# A nanobody against small ribosomal subunit protein uS5

The starting design was a 125-residue nanobody docked against eukaryotic small ribosomal subunit protein uS5.

Target: MAERGGFGRGRGGAGGRGRRGPRRGGKKEEDKEWVPVTKLGRLVKDGKIKSMEEIYLFSLPVKEFQIIDLFLPALKDEVMKIMPVQKQTSAGQRTRFKAFVAVGDFDGHVGLGIKCAKEVATAIRGAIISAKLSIVPVRRGYWGSHIAEPHTVPCKVSGKSGSVMCRLIPAPRGTGIVAAPASKRMLQMAGIQDCYTQSKGCTATQGNFLKATMAALAKTYQFQSPDLWNVIAPGLTPYDEHSSWLAIAAKKAANY

Starting nanobody: QVQLVESGGGLVQTGGSLRLSCAASGRTSGIKAMGWFRQAPGKEREFVSSIIWSVGEPFYANSVKGRFTISRDNAKNTVYLQMNSLKAEDTAVYYCAAAGSLLYIDSPPGGYIYWGQGTQVTVSS

Predicted structure:
């Protein structure tokens, strides 16, 4: 009786049924086993795809955020902004909430998610999921000497959203990130240590400013380099390579 | 790696007020929300209130809306719960908790992985 009388633990729940046992406290979603609903999810869960690089190499669409969580367990979320918005309805105005969330591992992966919902908590959860599904790799480089780890953007890159443009410029070690607070935080979450920025357009439109920064970061891998040239000779896509296994897995999922 | 210490509990008359404090120490940079839960004798632990660390957005259980106010001091890594118009039903052990992710912010206690030892609040008539 007193052995585990603590919160969220207990022998009475050993059956492990339904949604979850209350004895686990705070682990509601983590108690549920992920059941993939896409080909990519099934391949990832079975271990047939081993890295985010394989997904990027074949440009496979990621539609289940659990794929991201499996490969990038160090991601951290951060609410960037919550703004009330008014929605005109036949019954009058209704307040909804728009949440902007960034996710990043501070080491080469960053995402931005935006969600509008009736409740703030719902908007935040949706924005986190959206941010994870938008994760892009961020390539880092050097301003000068190729010593220690890459620390800045590899070249000048620009991103645009609406009338807002954000340009990222390589900077020497020790410069830090010279940017508006929201862009600075996003660059930090991407793993950029040193960077100059330039912007044009209405920077008071913070949503477009974040999107422009995200677009610029995504372009760091669009620049071709010698190391990318050596990777561009892939074999069969994972879907083709495992096509017979996928057919069997799809039949099992359809049967429950 | 994160320690949470509550204070401010005690005995108070119906209609009175108390202010709870919870200070976080250790590796606090990963805290995304802090909040309060309570457990009355013979009942399950229930959500009371929480606040998002980066933007200060508060959340309240329906049973405490209008009576309780949550706030935070980022410089001191401390969250406060001002409890006004206390009722006998508010008698419980109050626990401070911290979340490392906001993914489950709409379904507490999801995401709350650090917990304090609790402080007793007793409301007498």
């Amino acid at each position: 009786m007193a052995e585990r009388g603590g919160f969220g633990r207990g022998r009475g729940g050993a059956g492990g049924r339904g949604r979850r046992g209350p004895r686990r406290g705070g682990k509601k979603e983590e108690d549920k086993e992920w059941v993939p609903v896409t080909k990519l999810g099934r391949l990832v869960k079975d271990g047939k795809i081993k890295s985010m690089e394989e997904i990027y190499l074949f440009s496979l669409p990621v539609k289940e955020f659990q794929i991201i969580d499996l490969f990038l367990p160090a991601l951290k979320d951060e609410v960037m902004k919550i703004m009330p918005v008014q929605k005109q309805t036949s019954a009058g105005q209704r307040t909804r909430f728009k949440a902007f969330v960034a996710v990043g591992d501070f080491d080469g992966h960053v995402g931005l998610g935006i969600k509008c919902a009736k409740e703030v908590a719902t908007a935040i959860r949706g924005a986190i999921i959206s941010a994870k599904l938008s994760i892009v790799p961020v390539r880092r480089g050097y301003w000068g000497s190729h010593i220690a780890e890459p620390h800045t953007v590899p070249c000048k890159v620009s991103g645009k959203s609406g009338s807002v443009m954000c340009r990222l410029i390589p900077a020497p070690r020790g410069t830090g990130i010279v940017a508006a607070p929201a862009s600075k935080r996003m660059l930090q979450m991407a793993g950029i240590q040193d960077c100059y920025t330039q912007s044009k357009g209405c920077t008071a439109t913070q949503g477009n400013f974040l999107k422009a920064t995200m677009a610029a970061l995504a372009k760091t891998y669009q620049f071709q380099s010698p190391d990318l040239w050596n990777v561009i000779a892939p074999g069969l896509t994972p879907y083709d390579e495992h096509s017979s296994w996928l057919a069997i897995a799809a039949k099992k999922a359809a049967n429950y | 790696q994160v320690q949470l210490v509550e204070s401010g509990g005690g005995l108070v008359q119906t209609g009175g007020s108390l202010r709870l404090s919870c200070a976080a120490s250790g590796r606090t940079s990963g805290i995304k929300a802090m909040g309060w839960f309570r457990q009355a004798p013979g009942k399950e632990r229930e959500f009371v209130s929480s606040i998002i660390w980066s933007v200060g957005e508060p959340f309240y259980a329906n049973s405490v809306k209008g009576r309780f106010t949550i706030s935070r001091d980022n410089a001191k890594n401390t969250v406060y719960l001002q409890m006004n118009s206390l009722k006998a039903e508010d008698t419980a052990v109050y626990y401070c908790a911290a979340a490392g992710s906001l993914l489950y912010i709409d379904s507490p206690p999801g995401g709350y992985i650090y917990w304090g030892q609790g402080t007793q609040v007793t409301v007498s008539s």

All structures and binding outcomes here are computer predictions, not measurements. Residues are numbered sequentially along each chain, not by an antibody scheme.

The binder sat across a target strand and a neighboring helix. Its CDR2 residues Ile52, Ser54 and Val55 gathered around target Val79, while Glu57 and Phe59 reached Val120. In CDR3, Ser101 and Leu102 hydrogen-bonded to target Asp77, and Leu103, Ile105 and Asp106 lay along the helix. CDR1 supplied a salt bridge from Lys32 to target Glu78.

## 1. L102V

L102V brought essentially no change in predicted binding. Like leucine, valine made a backbone hydrogen bond to target Asp77 and touched Ile124. In a different pose it also reached Val79 and Ile128, without evident benefit. The starting design remained the running best.

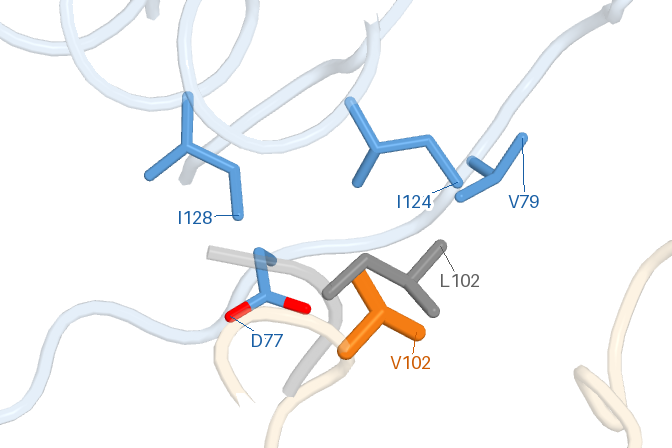
L102V near target Asp77, Val79, Ile124 and Ile128, with the old side chain gray, the new one orange and target residues blue. Dashes in these pictures mark polar contacts in a single prediction; the text follows the consensus of the predictions, so the two can differ.

## 2. L102H

For L102H, computed binding was much weaker. The candidate could not be placed reliably, perhaps because a rigid, polar ring fitted poorly between target Asp77 and Ile124.

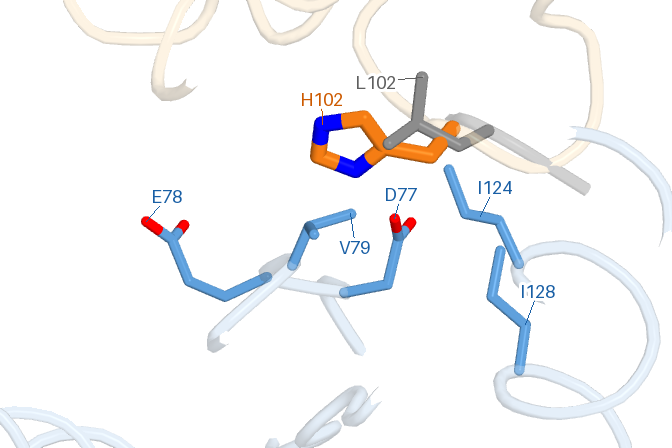
L102H with target Asp77, Val79, Ile124 and Ile128.

## 3. I52L

With I52L, the binder was expected to bind far less tightly. Ile52 had rested against target Val79, whereas the leucine variant found no dependable pose. The side chains are equally large and both hydrophobic, suggesting that isoleucine's branching near the backbone mattered.

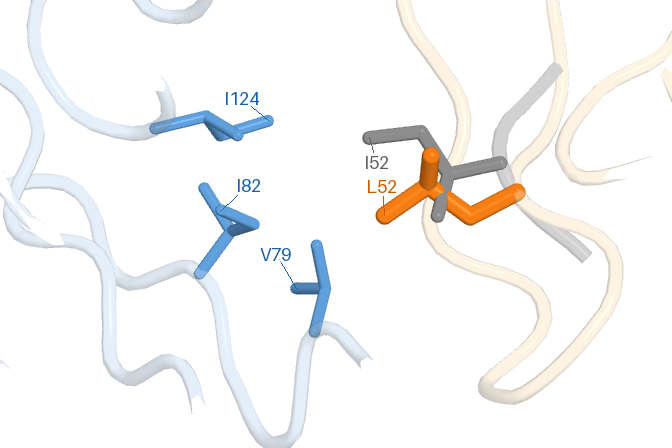
I52L with target Val79, Ile82 and Ile124.

## 4. Y104R

The Y104R variant gained predicted affinity and became the running best. In CDR3, Tyr104 had only grazed target Glu30 and Arg125. The pose shifted and arginine merely brushed Arg125, so the contacts did not explain the gain.

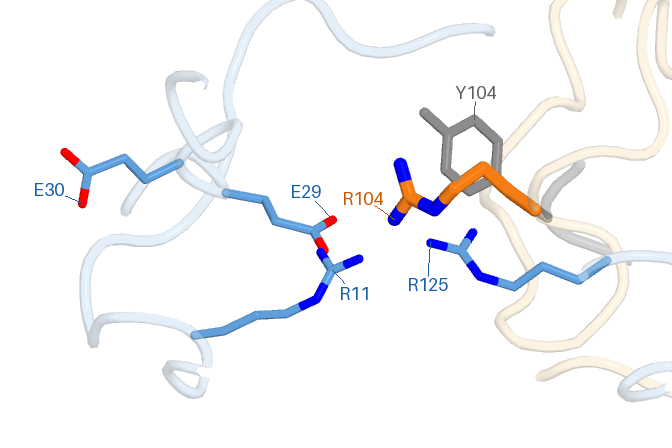
Y104R with target Arg11, Glu29, Glu30 and Arg125.

## 5. S54T/L103F/I113F

S54T/L103F/I113F made a much worse binder in the prediction, with no trustworthy pose. Ser54 had touched target Glu78 and hydrogen-bonded to the Val79 backbone. Leu103 had bonded through its backbone to Arg125 and leaned on Ile128, while Ile113 in CDR3 had no lasting contact. Added bulk may have disturbed either contact site, but no single substitution could be blamed.

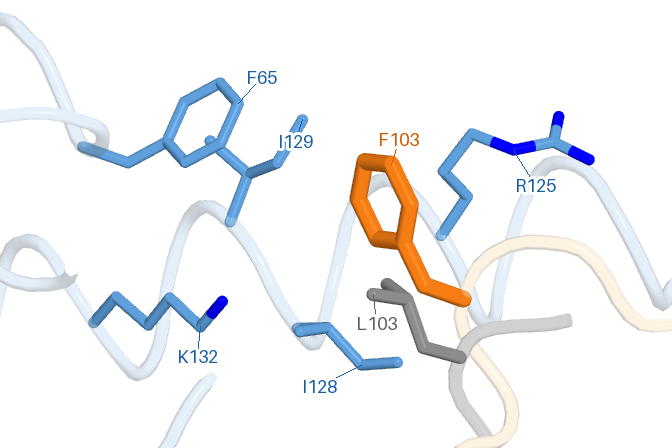
L103F with target Phe65, Arg125, Ile128, Ile129 and Lys132.

## 6. L102N

Computed binding fell sharply with L102N, and the placement became uncertain. In the running best, Leu102 lay against target Val79 and Ile124 while its backbone bonded to Asp77. Asparagine may have brought its amide against those hydrophobic residues without satisfying its hydrogen-bonding needs.

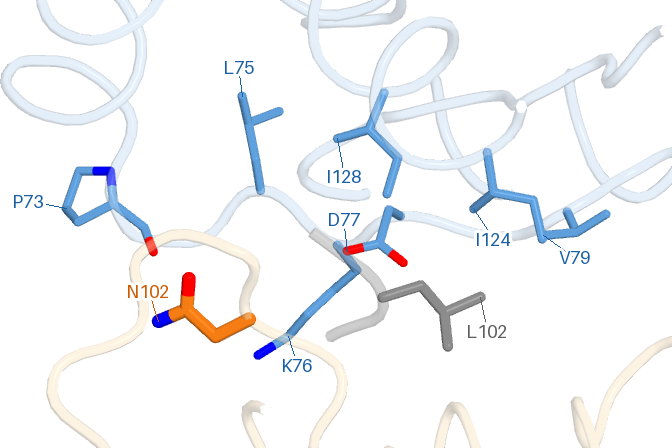
L102N laid onto the earlier pose, with target residues including Asp77, Val79 and Ile124.

## 7. F59W

With F59W, the binder was expected to hold much less tightly. Tryptophan covered target Val120 and Ala121 as phenylalanine had, but the pose moved. Binder Lys32 traded its salt bridge with Glu78 for a hydrogen bond to the Asp77 backbone, and Ser54 lost touch with Glu78. New contacts from binder Ile52 to Ile124 and Asp106 to Thr122 apparently did not compensate. The larger ring may have pushed the binder out of register.

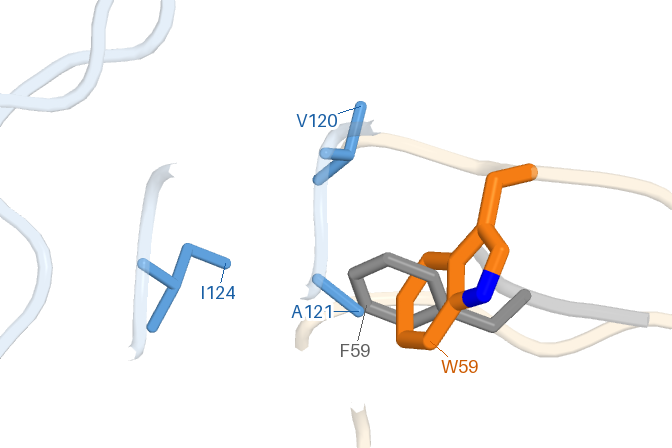
F59W with target Val120, Ala121 and Ile124.

## 8. G100R/L102S/L103Y

The G100R/L102S/L103Y variant gained modelled affinity and became the running best, still carrying Arg104. Ser102 gave up leucine's packing on target Val79 and Ile124, but kept the backbone bond to Asp77 and added one from its hydroxyl. Tyr103 lost the backbone bond to Arg125 and spread across Arg125, Ile128 and Ile129.

Arg100 sat near the like-charged target Lys76, where glycine had made no stable contact. As the pose shifted, binder Ile52 took over from Ile105 against Ile124. The hydroxyl bond and broader helix coverage were plausible contributors, though this candidate could not separate them.

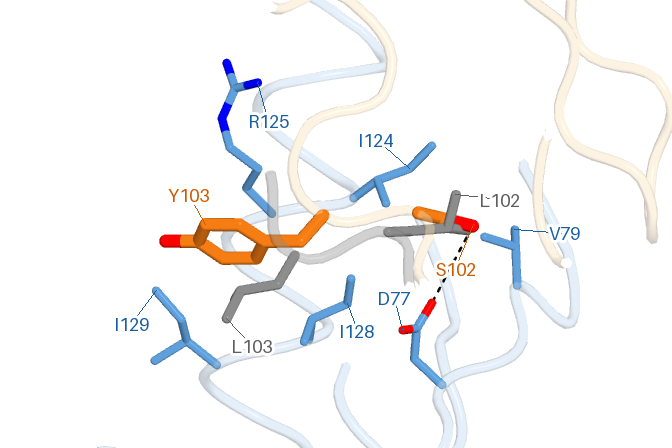
L102S and L103Y, with the old binder laid onto the new pose, beside target Asp77, Val79, Ile124, Arg125, Ile128 and Ile129.

## 9. P108Y

P108Y gave a far worse predicted binder with no reliable placement. Pro108 had no persistent target contact, so lost contacts offered no explanation. Proline restricts the backbone and may have helped shape CDR3.

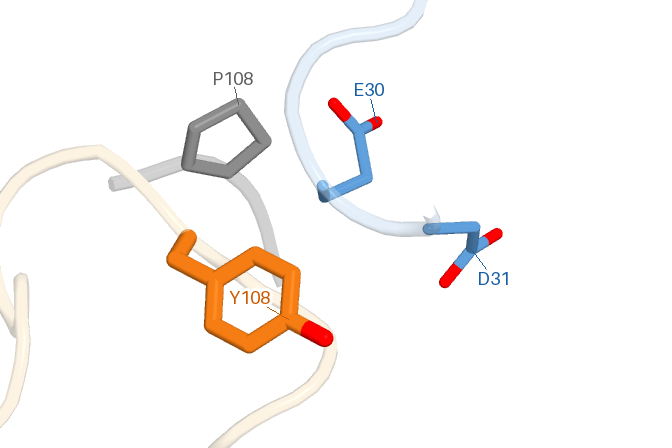
P108Y laid onto the earlier pose, near target Glu30 and Asp31.

## 10. S102L

For S102L, computed binding was far weaker and the pose uncertain. Restoring leucine removed the hydroxyl that bonded to target Asp77, and showed that serine mattered in this background. Leucine had been tolerated earlier, so the loop carrying Arg100 and Tyr103 may have left it less room. Serine's small size could also explain why it suited a position where the polar histidine and asparagine had not.

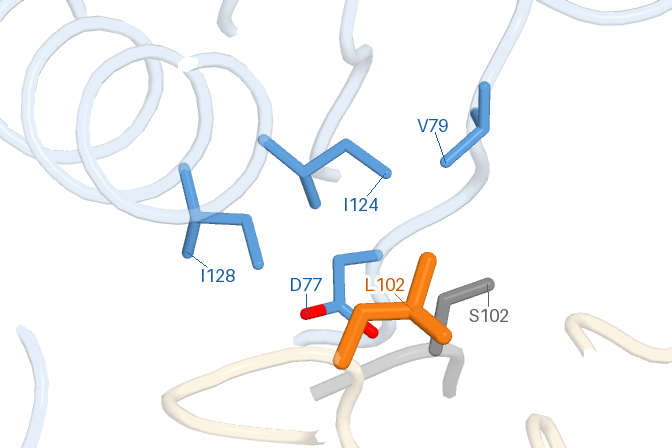
S102L with target Asp77, Val79, Ile124 and Ile128.

## 11. I52N

With I52N, much looser binding was expected, and no convincing pose emerged. Ile52 by then bridged target Val79 and Ile124, a hydrophobic pair ill suited to an amide. Together with I52L, this suggested a need for both nonpolar character and the right shape.

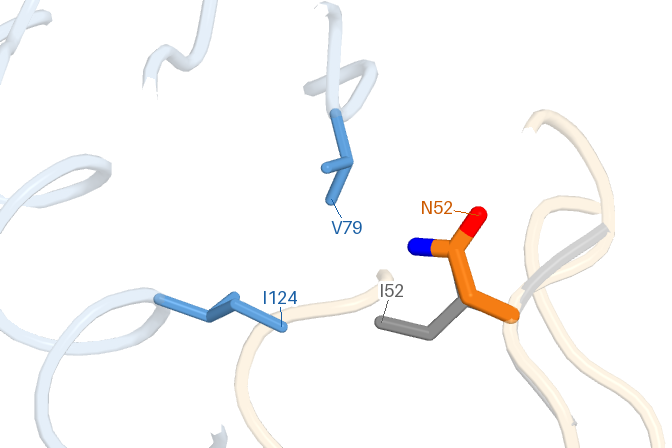
I52N laid onto the earlier pose, with target Val79 and Ile124.

## 12. S101N

The S101N variant roughly kept its predicted affinity, leaving the running best unchanged. Serine's hydrogen bond to target Asp77 gave way to a glancing contact in a shifted pose. That bond therefore seemed dispensable.

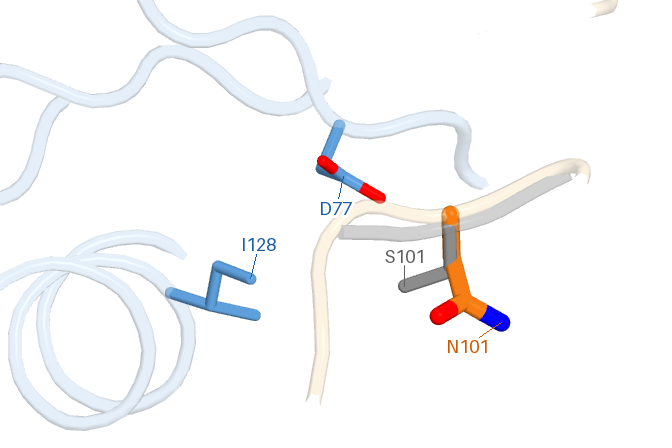
S101N with target Asp77 and Ile128.

## 13. F59L/S101N/S107N

F59L/S101N/S107N was a much worse binder by prediction. The pose moved, Leu59 did not maintain phenylalanine's contacts with target Val120 and Ala121, and binder Glu57 also left Val120. Asn101 only skimmed Pro73 instead of bonding to Asp77, while position 107 in CDR3 had no regular partner before or after. Since S101N alone was neutral, losing the ring was a plausible cause, although F59L was not isolated.

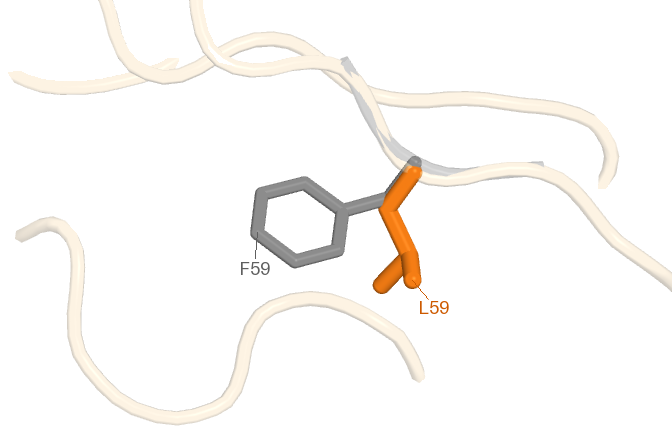
F59L, with the old binder laid onto the new pose and no target residue close enough to draw.

## 14. E57Q/S101T/S107N

Computed binding dropped steeply for E57Q/S101T/S107N, which had no credible pose. Glu57 had lain against target Ile82 and Val120, Ser101 had bonded to Asp77, and Ser107 had lacked a steady partner. The effects of removing a charge, adding a branch and enlarging a loop residue could not be separated. S107N, shared with the previous candidate, also remained suspect.

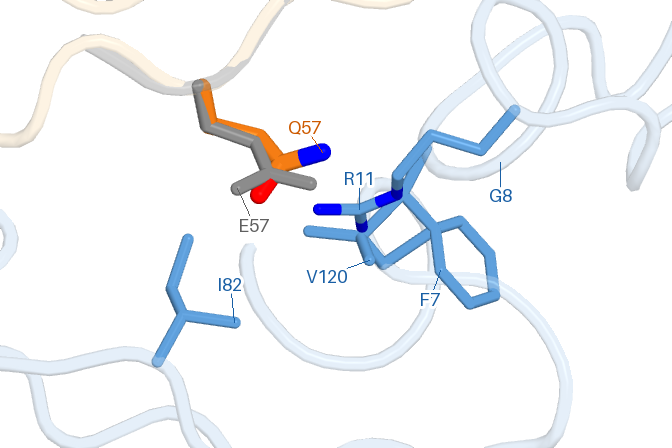
E57Q laid onto the earlier pose, with target Phe7, Gly8, Arg11, Ile82 and Val120.

## 15. I105W

With I105W, the binder was expected to bind far less tightly and could not be docked with confidence. Ile105 had sat on target Ala121, where close approach to the helix probably left too little room for an indole ring.

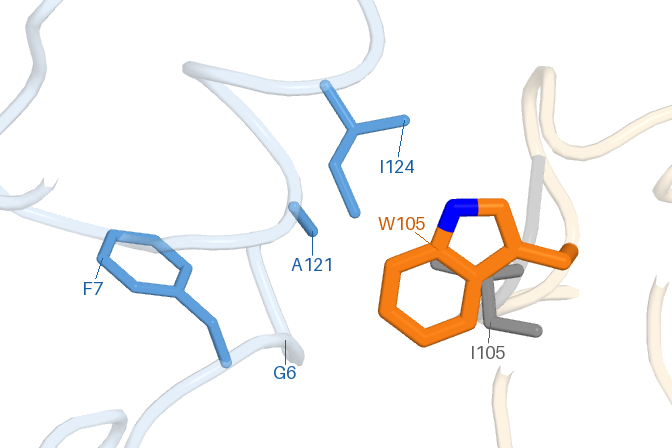
I105W laid onto the earlier pose, with target Gly6, Phe7, Ala121 and Ile124.

## 16. R104Y

The R104Y variant gained predicted affinity and became the running best. Arg104 had only brushed target Glu29 and Glu30, and the restored tyrosine made no consistent contact in the shifted pose. Again the contacts gave no explanation. The preference at 104 had reversed, presumably because the surrounding loop had changed.

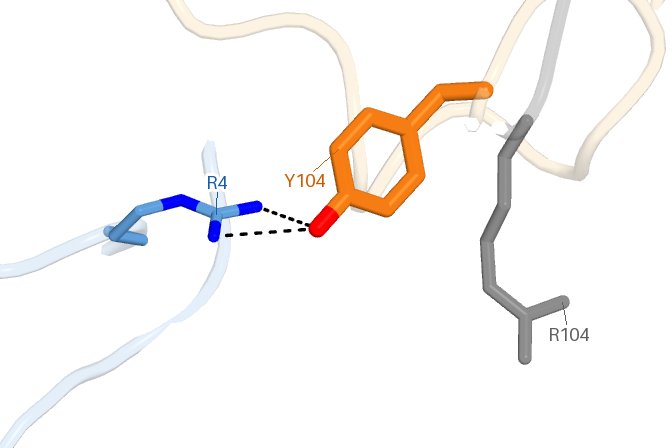
R104Y, with the old binder laid onto the new pose, near target Arg4.

## The final design and what uS5 asks of a binder

Candidate 16 was the best overall, with a confidently modelled interface and far better predicted binding than the start. Its net change was G100R/L102S/L103Y.

Final nanobody: QVQLVESGGGLVQTGGSLRLSCAASGRTSGIKAMGWFRQAPGKEREFVSSIIWSVGEPFYANSVKGRFTISRDNAKNTVYLQMNSLKAEDTAVYYCAAARSSYYIDSPPGGYIYWGQGTQVTVSS

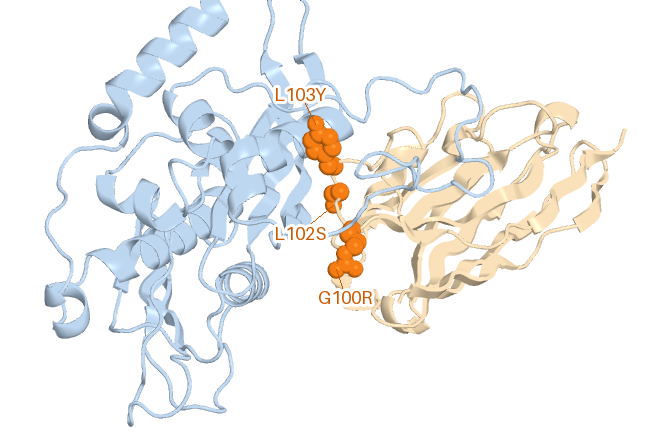
The final complex, with the target pale blue, the binder pale orange and side chains differing from the start as orange spheres.

The predictions favored a binder that paired polar contacts on the target strand with closely fitted packing on the helix. Along the strand, binder Ser102 bonded to Asp77, Lys32 paired with Glu78, and Ser54 bonded to the Val79 backbone. Position 102 preferred the small hydroxyl side chain once Arg100 and Tyr103 were present, while position 101 tolerated asparagine.

Toward the helix, the favored binder residues were Ile52 across Val79 and Ile124, Phe59 over Val120 and Ala121, and Ile105 on Ala121. Tyr103 covered Arg125, Ile128 and Ile129, and Asp106 formed a salt bridge with Arg125, though neither was tested alone.

The predictions argued against tryptophan at 59 or 105, leucine or asparagine at 52, and histidine or asparagine at 102. They also favored keeping Pro108, despite its lack of steady contact, and rechecking positions 102 and 104 whenever neighboring CDR3 residues change.